Side-chain changes in a nanobody designed against CutA1

The starting design is a 118-residue nanobody modelled against CutA1, a divalent ion tolerance protein from Pseudomonadota. Its CDR1 and CDR3 meet a target loop, while CDR2 rests on the helix leading into that loop.

Target sequence: MKNQSPIIENSDAILVLTNLPDQHSAANIARELISRKLAACVNLLAPCQSVYQWQGKMETATEIPLLIKTTSLRYPQLEQVIRELHPYELPEIIHVPVTGGLPAYLTWLHEETRD

Starting nanobody: EVQLVESGGGLVQPGRSLTLSCAASGFTVSTRKMGWYRQAPGKQRELVAAIQGGTAAYADSVKGRFTISRDNAKNSIYLQMNSLRPEDTALYYCARLPTVAGSSDGVWGQGTQVTVSS

Modelled complex:
Amino acid sequence: MKNQSPIIENSDAILVLTNLPDQHSAANIARELISRKLAACVNLLAPCQSVYQWQGKMETATEIPLLIKTTSLRYPQLEQVIRELHPYELPEIIHVPVTGGLPAYLTWLHEETRD
Amino acid sequence: EVQLVESGGGLVQPGRSLTLSCAASGFTVSTRKMGWYRQAPGKQRELVAAIQGGTAAYADSVKGRFTISRDNAKNSIYLQMNSLRPEDTALYYCARLPTVAGSSDGVWGQGTQVTVSS
Repeated sequence: MKNQSPIIENSDAILVLTNLPDQHSAANIARELISRKLAACVNLLAPCQSVYQWQGKMETATEIPLLIKTTSLRYPQLEQVIRELHPYELPEIIHVPVTGGLPAYLTWLHEETRD
Repeated sequence: EVQLVESGGGLVQPGRSLTLSCAASGFTVSTRKMGWYRQAPGKQRELVAAIQGGTAAYADSVKGRFTISRDNAKNSIYLQMNSLRPEDTALYYCARLPTVAGSSDGVWGQGTQVTVSS
């Protein structure tokens, strides 16, 4: 009696984060992900300051964060498209699971990222 | 030191083809992500094509018409531009793309002008 699985059919929603150096690059990637149905929605957020060490040097940069709503199933192809279009050799691309949300919205998200 | 020298620009008629070349010195192009940018008068510079490893990517506006390639023996990258349109008129730059945000290892060439007009 464990017919439970949720969304057990691997329809897991995730949020993907990446940062772009400018609005043009951010918009280009967002449009590509949506048009290929690799993401249901992409938010282009307000610019941020990124601070980190790289090869022993403190770096700062202004970037445009993208918040990308998609599914685990689409993630491998989504990652590849971002890597190809991203202007950095080592772009930040990370994701976290969506552990809950408005059911109708999550259903829509899944439908927009299906073949 | 590290230099990128573009060549091959010029005046061409709509519908024709042109090949841009970029010769690199001071580093090995095959170990880096390389790209072509363009800047039309009054507009922001935009990425046109990039190549890293065996994978190439293109802006929507040029997909299917432009091809980026790399010749490791000549330490060079190229941009084959087919079916040129007046909207492709711009100064084209070869670039070594930075590794991460803000890193100083990004390099630009001086650019080569492409003008598409009848």

Numbering is sequential along each chain and follows no antibody scheme. In CDR1, R32 and K33 both touch target E89. In CDR3, P98 and T99 form backbone hydrogen bonds with the target's E89–L90 stretch, and V100 and A101 lie against an aromatic patch made of target Y52, W54 and Y88. In CDR2, T55 and A57 rest on target E84. The framework reaches target H24 and E32.

Everything here is computational: both structures and outcomes come from a prediction model rather than an experiment. Each trial makes one change to the parent sequence, meaning the best design so far, and is judged against it.

1. What does K33->Y do in CDR1? Predicted binding is far weaker. The lysine hydrogen-bonds to the backbone of target R83 and H86 and lies against E89, whereas the tyrosine variant cannot be placed with confidence. A lysine's amino group can serve several backbone carbonyls at the end of a helix, which a rigid, neutral ring probably cannot imitate.

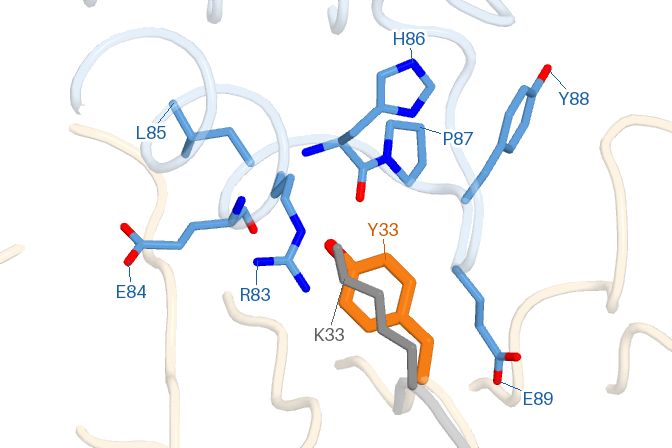
K33->Y is laid onto the earlier design's pose near target R83, H86 and E89, with the old side chain gray, the new one orange and target residues blue. Throughout, dashed lines are the polar contacts of just the one model drawn; a bond that most other predictions lack is treated as absent in the text.

2. How does T55->R fare in CDR2? It ranks about the same, so threonine stays. Arginine keeps the contact with target E84, adds a salt bridge to it and reaches Q80. The cost of ordering and desolvating a long, charged side chain may cancel what the new pair offers.

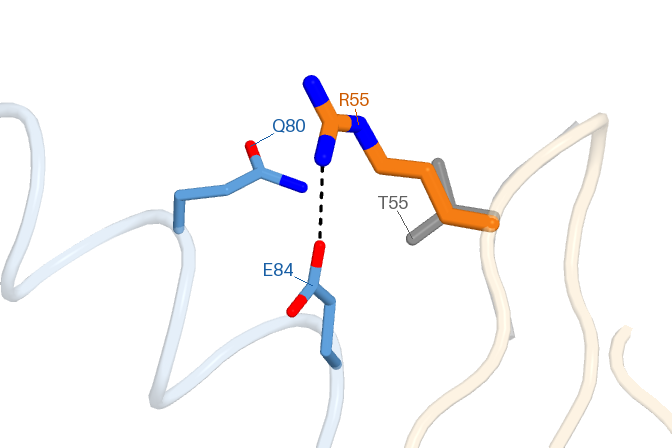
T55->R is shown with target Q80 and E84.

3. What follows from A57->V, also in CDR2? The change is expected to hurt. Alanine touches target E84 and L85, but valine touches only E84. CDR3 gains contacts, while binder T55 leaves target E84 and binder K63 loses its salt bridge to target E32. This suggests that the branched side chain shifts how the nanobody sits.

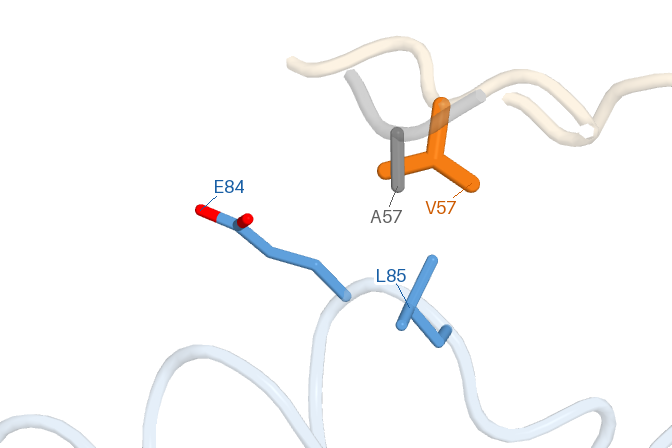
A57->V is shown beside target E84 and L85.

4. Does G102->V in CDR3 alter the prediction? Hardly at all. Glycine only grazes the target, whereas valine nestles against target P21, A61 and Y88. Its binder neighbor A101, however, loses a hydrogen bond to target Y52 and contact with E63, so gains and losses may balance.

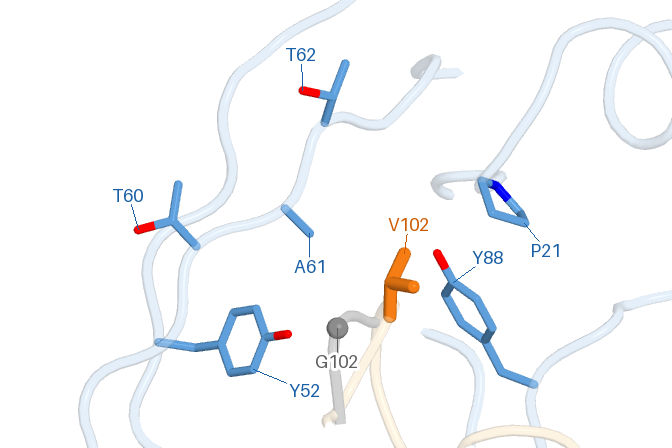
G102->V appears among target P21, Y52, A61 and Y88.

5. What happens with Q52->S in CDR2? By the model, this variant is much less likely to bind. The glutamine only brushes target E89, yet with serine no reliable placement emerges. So faint a contact does not explain so large a loss.

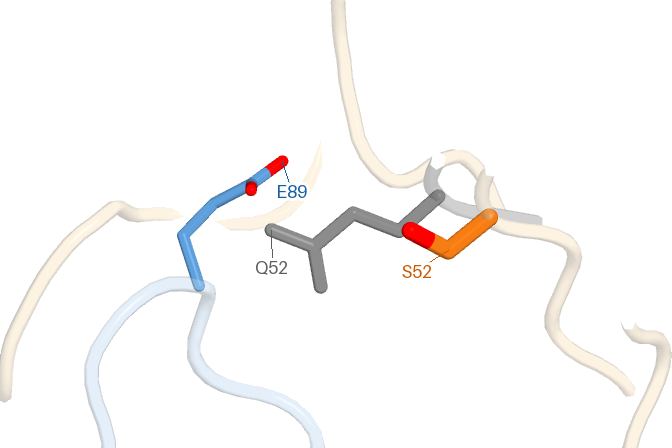
Q52->S is shown near target E89.

6. Where does V100->P leave the design? It is roughly level with the parent sequence. Valine lies against target Y52, W54 and L90, and proline retains only W54. Other CDR3 residues may compensate, as binder T99 gains contact with target L90 and binder S103 with target W54.

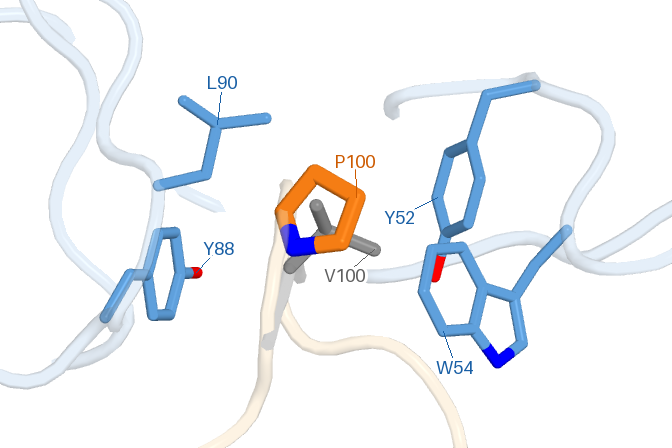
V100->P is drawn with target Y52, W54, Y88 and L90.

7. And A101->P, one position along? It ranks worse. Both residues touch target Y52, E63 and Y88 and make a backbone hydrogen bond to Y52, so the contacts offer no explanation. Proline's restricted backbone may suit this point in CDR3 poorly.

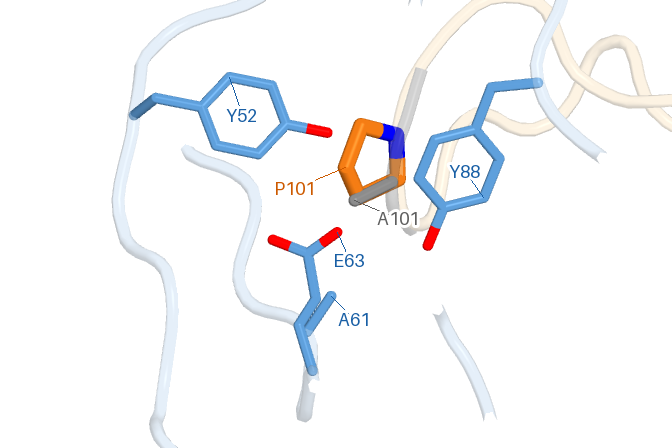
A101->P is shown with target Y52, E63 and Y88.

8. What is the effect of Y58->R in CDR2? The calculation favors it, and R58 enters the parent sequence. Tyrosine and arginine alike make only glancing contact with target L85, which leaves the gain unexplained. A longer-range attraction to the target's acidic residues is possible, but remains a guess.

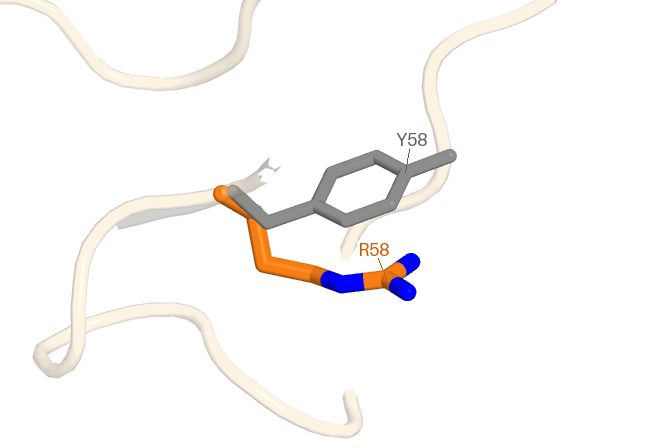
Y58->R is shown with no target residue close enough to draw.

9. How does A50->D in CDR2 compare with the new parent sequence? It ranks far worse. Alanine sits just within reach of target E84, and the aspartate variant has no dependable modelled position. Placing a larger, charged group here may be costly, perhaps more so next to an acidic residue.

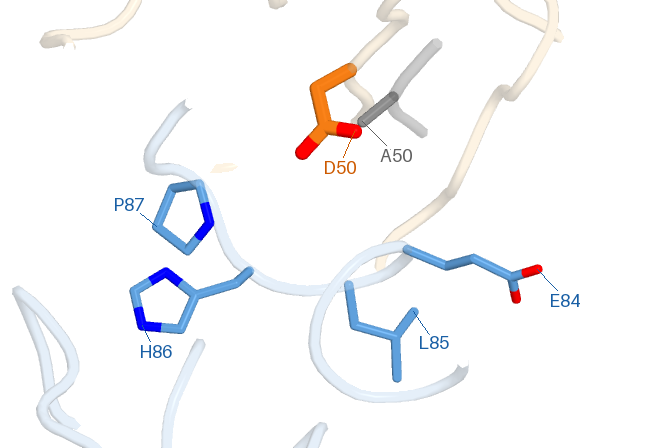
A50->D appears near target E84, L85, H86 and P87.

10. What does A59->Y do in CDR2? Predicted binding is stronger, and Y59 joins R58 in the parent sequence. Alanine scarcely reaches target N28, while tyrosine lies against target L85 and hydrogen-bonds to its backbone. A ring suits the nonpolar leucine, and a hydroxyl suits an exposed backbone group. Together these seem to outweigh the loss of binder A57's contact with L85 and binder D60's backbone hydrogen bond to N28.

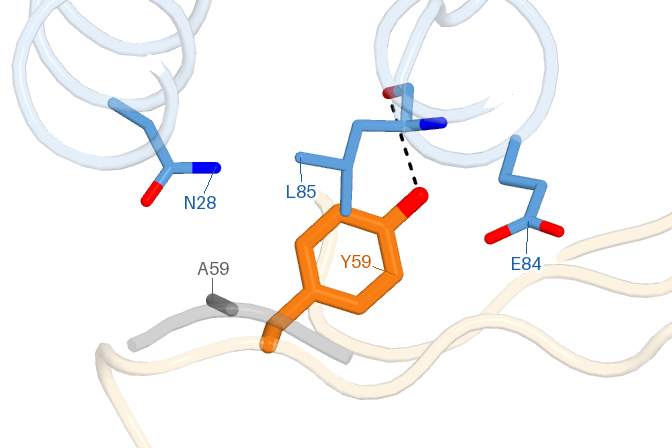
A59->Y is shown with target N28, E84 and L85.

11. With Y59 in place, how does A57->W fare? The calculation disfavors it. Alanine now touches only target E84, and tryptophan adds R36 and L85, so lost contact is not the cause. Since valine also ranks worse here, a small residue probably lets CDR2 sit best against the helix.

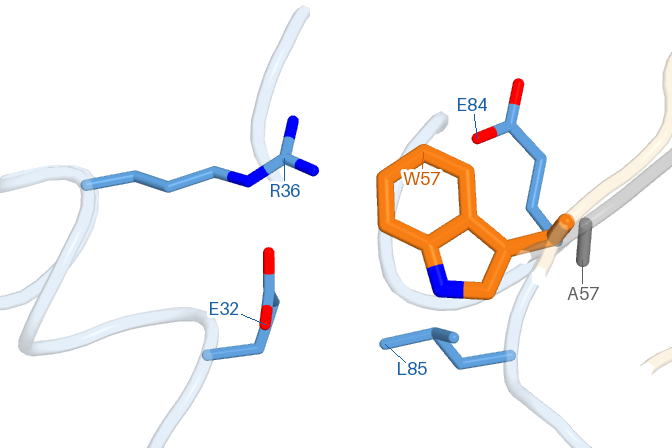
A57->W is drawn among target E32, R36, E84 and L85.

12. What comes of A50->K? It is expected to hurt badly. Unlike alanine, lysine hydrogen-bonds to the backbone of target E84 and presses against L85 and H86, but binder A57 loses its contact with E84. With both charges faring poorly, bulk or the burial of a charge is a likelier cause than repulsion alone.

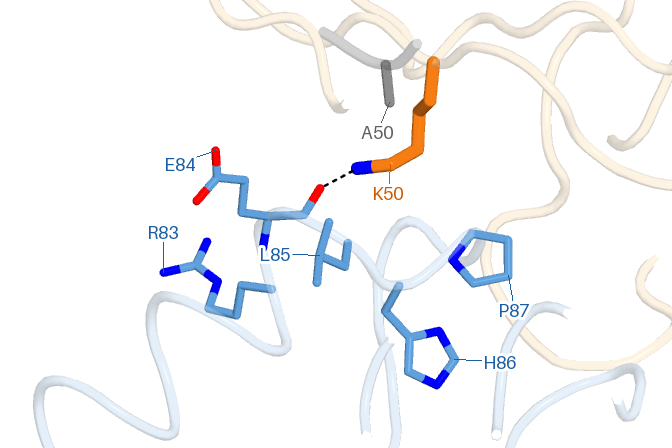
A50->K is shown with target E84, L85 and H86.

13. How does the model treat T55->I? The ranking is essentially unchanged. Isoleucine rests on target E84 as threonine does, and binder K33 gains a hydrogen bond to that residue's backbone. Taken with the arginine result, this suggests a tolerant position where the threonine hydroxyl is dispensable.

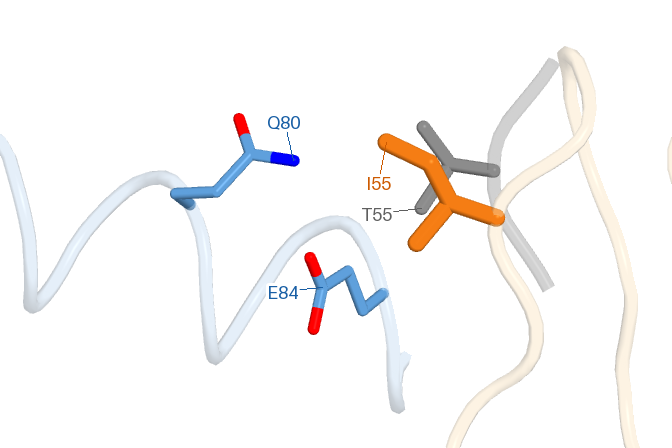
T55->I appears beside target Q80 and E84.

14. What does V100->L do at the aromatic patch? Predicted binding stays about the same. Leucine touches target Y52, W54 and L90, just as valine does. Binder G102 and S103 gain backbone hydrogen bonds to target Y52, while binder A101 stops packing against it. The patch appears to accept either aliphatic side chain.

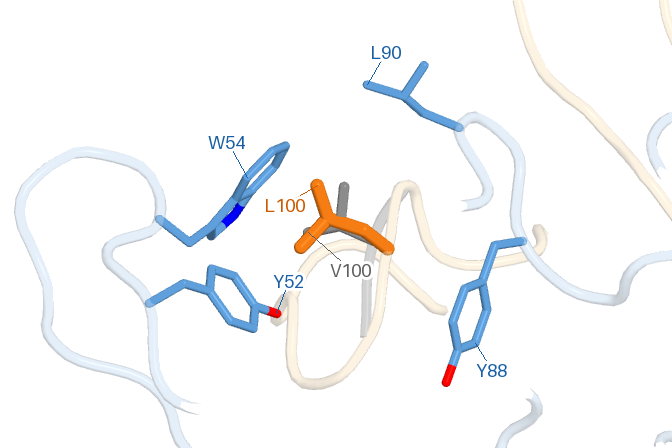
V100->L is shown against target Y52, W54 and L90.

15. Where does A50->R rank? It falls far below the parent sequence. Arginine turns alanine's marginal contact with target E84 into close packing and a hydrogen bond to its backbone, but binder T55 and A57 both lose touch with E84. As with lysine, the long side chain may push the rest of CDR2 off the helix.

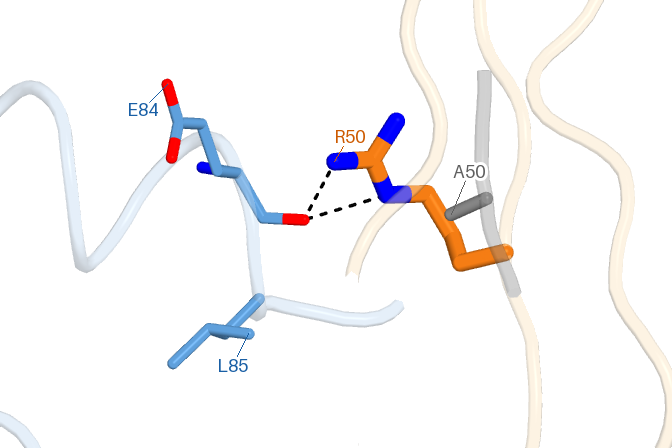
A50->R is drawn with target E84 and L85.

16. What is the result of T99->Y in CDR3? The calculation has no clear preference. Tyrosine keeps threonine's packing with target W54 and E89, adds packing with L90, and preserves the backbone hydrogen bonds to E89 and L90. That backbone pairing may matter more than the side chain, although binder V100 and A101 also give up some contact.

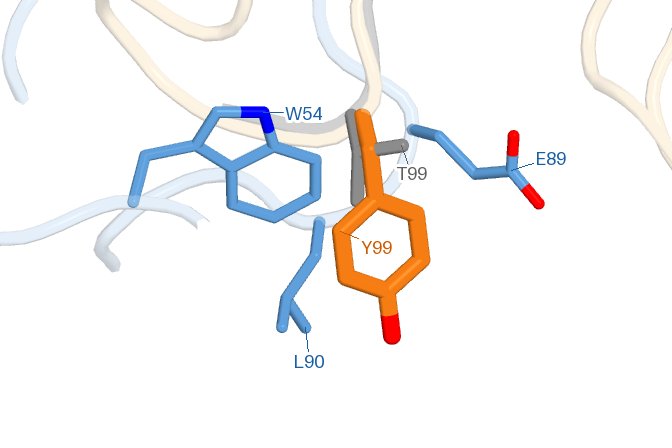
T99->Y is shown with target W54, E89 and L90.

17. How does L97->F compare in the same loop? It is expected neither to help nor to hurt. Both side chains rest on target P87, and binder T99 loses its packing against target E89. Aromatic rings often stack well on proline, but here leucine seems to serve equally well.

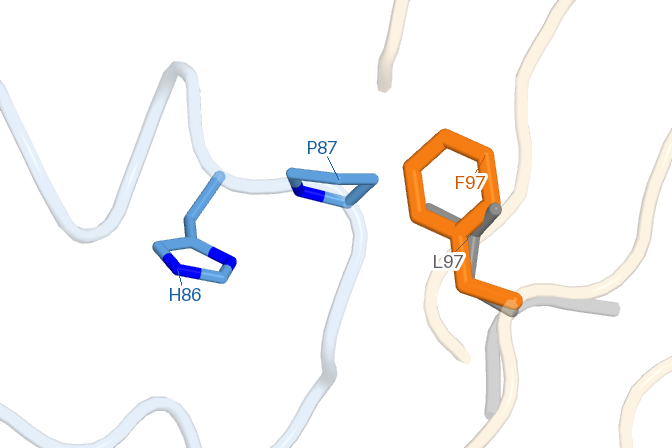
L97->F appears next to target H86 and P87.

18. What happens with A101->V? It ranks alongside the parent sequence. Valine keeps the packing and backbone hydrogen bond with target Y52 but gives up E63 and Y88. New hydrogen bonds from binder G102 to target Y88 and from binder S104 to target E59 may make up the difference.

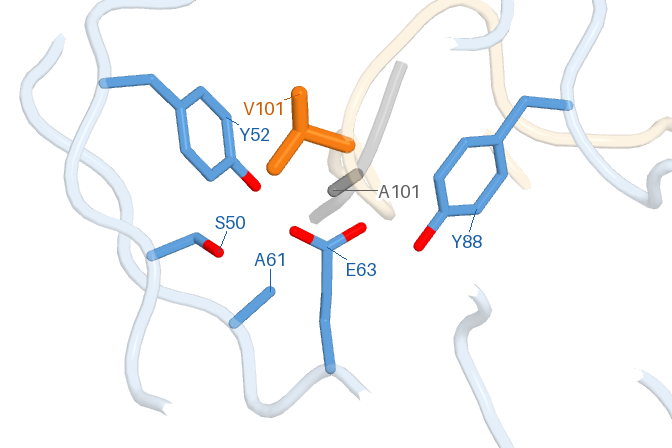
A101->V is shown among target Y52, E63 and Y88.

19. What does R32->H do in CDR1? By the model, binding is about as likely as before. Histidine loses arginine's salt bridge to target E89 and only skims that residue. Binder Q52 now packs against E89 and binder K33 gains a hydrogen bond to the backbone of target E84, so the salt bridge appears replaceable.

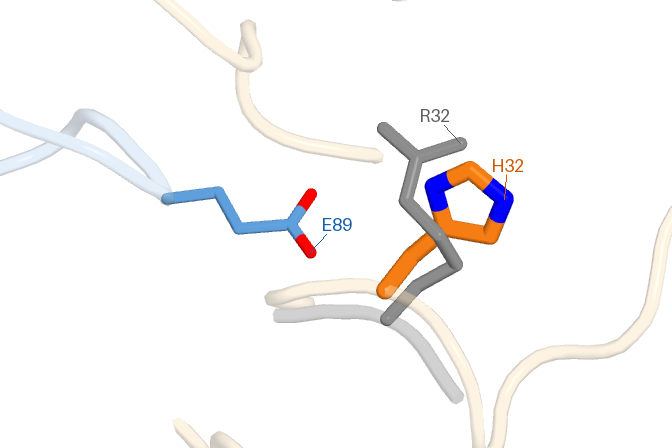
R32->H is drawn beside target E89.

The best design overall carries Y58->R/A59->Y. It ranks better than the start, and its predicted interface is moderately confident.

Final nanobody: EVQLVESGGGLVQPGRSLTLSCAASGFTVSTRKMGWYRQAPGKQRELVAAIQGGTAARYDSVKGRFTISRDNAKNSIYLQMNSLRPEDTALYYCARLPTVAGSSDGVWGQGTQVTVSS

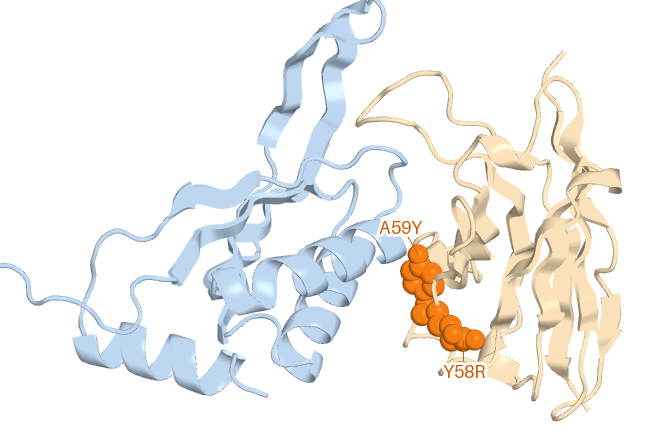
The whole final complex is shown with the target pale blue, the binder pale orange and the side chains changed by Y58->R/A59->Y as orange spheres.

The predictions favor a binder that engages the target's backbone from R83 to L90. Binder K33 supplies an amino group for the end of the helix, Y59 offers a ring and a hydroxyl to target L85, and P98 and T99 pair with the following loop through their own backbone. Arginine at binder position 58 and glutamine at 52 are also preferred over the alternatives tried. Their trials reveal no clear reason, though in the final model Q52 hydrogen-bonds to the backbone of target E89.

Nonpolar side chains at binder positions 97, 100 and 101 cover target P87 and the aromatic patch, with some freedom in shape. Binder positions 32, 55, 99 and 102 accept the changes tried without predicted gain. The calculations favor keeping alanine at 50 and 57, and they argue against large or charged residues at 50, added bulk at 57, tyrosine at 33, serine at 52 and proline at 101.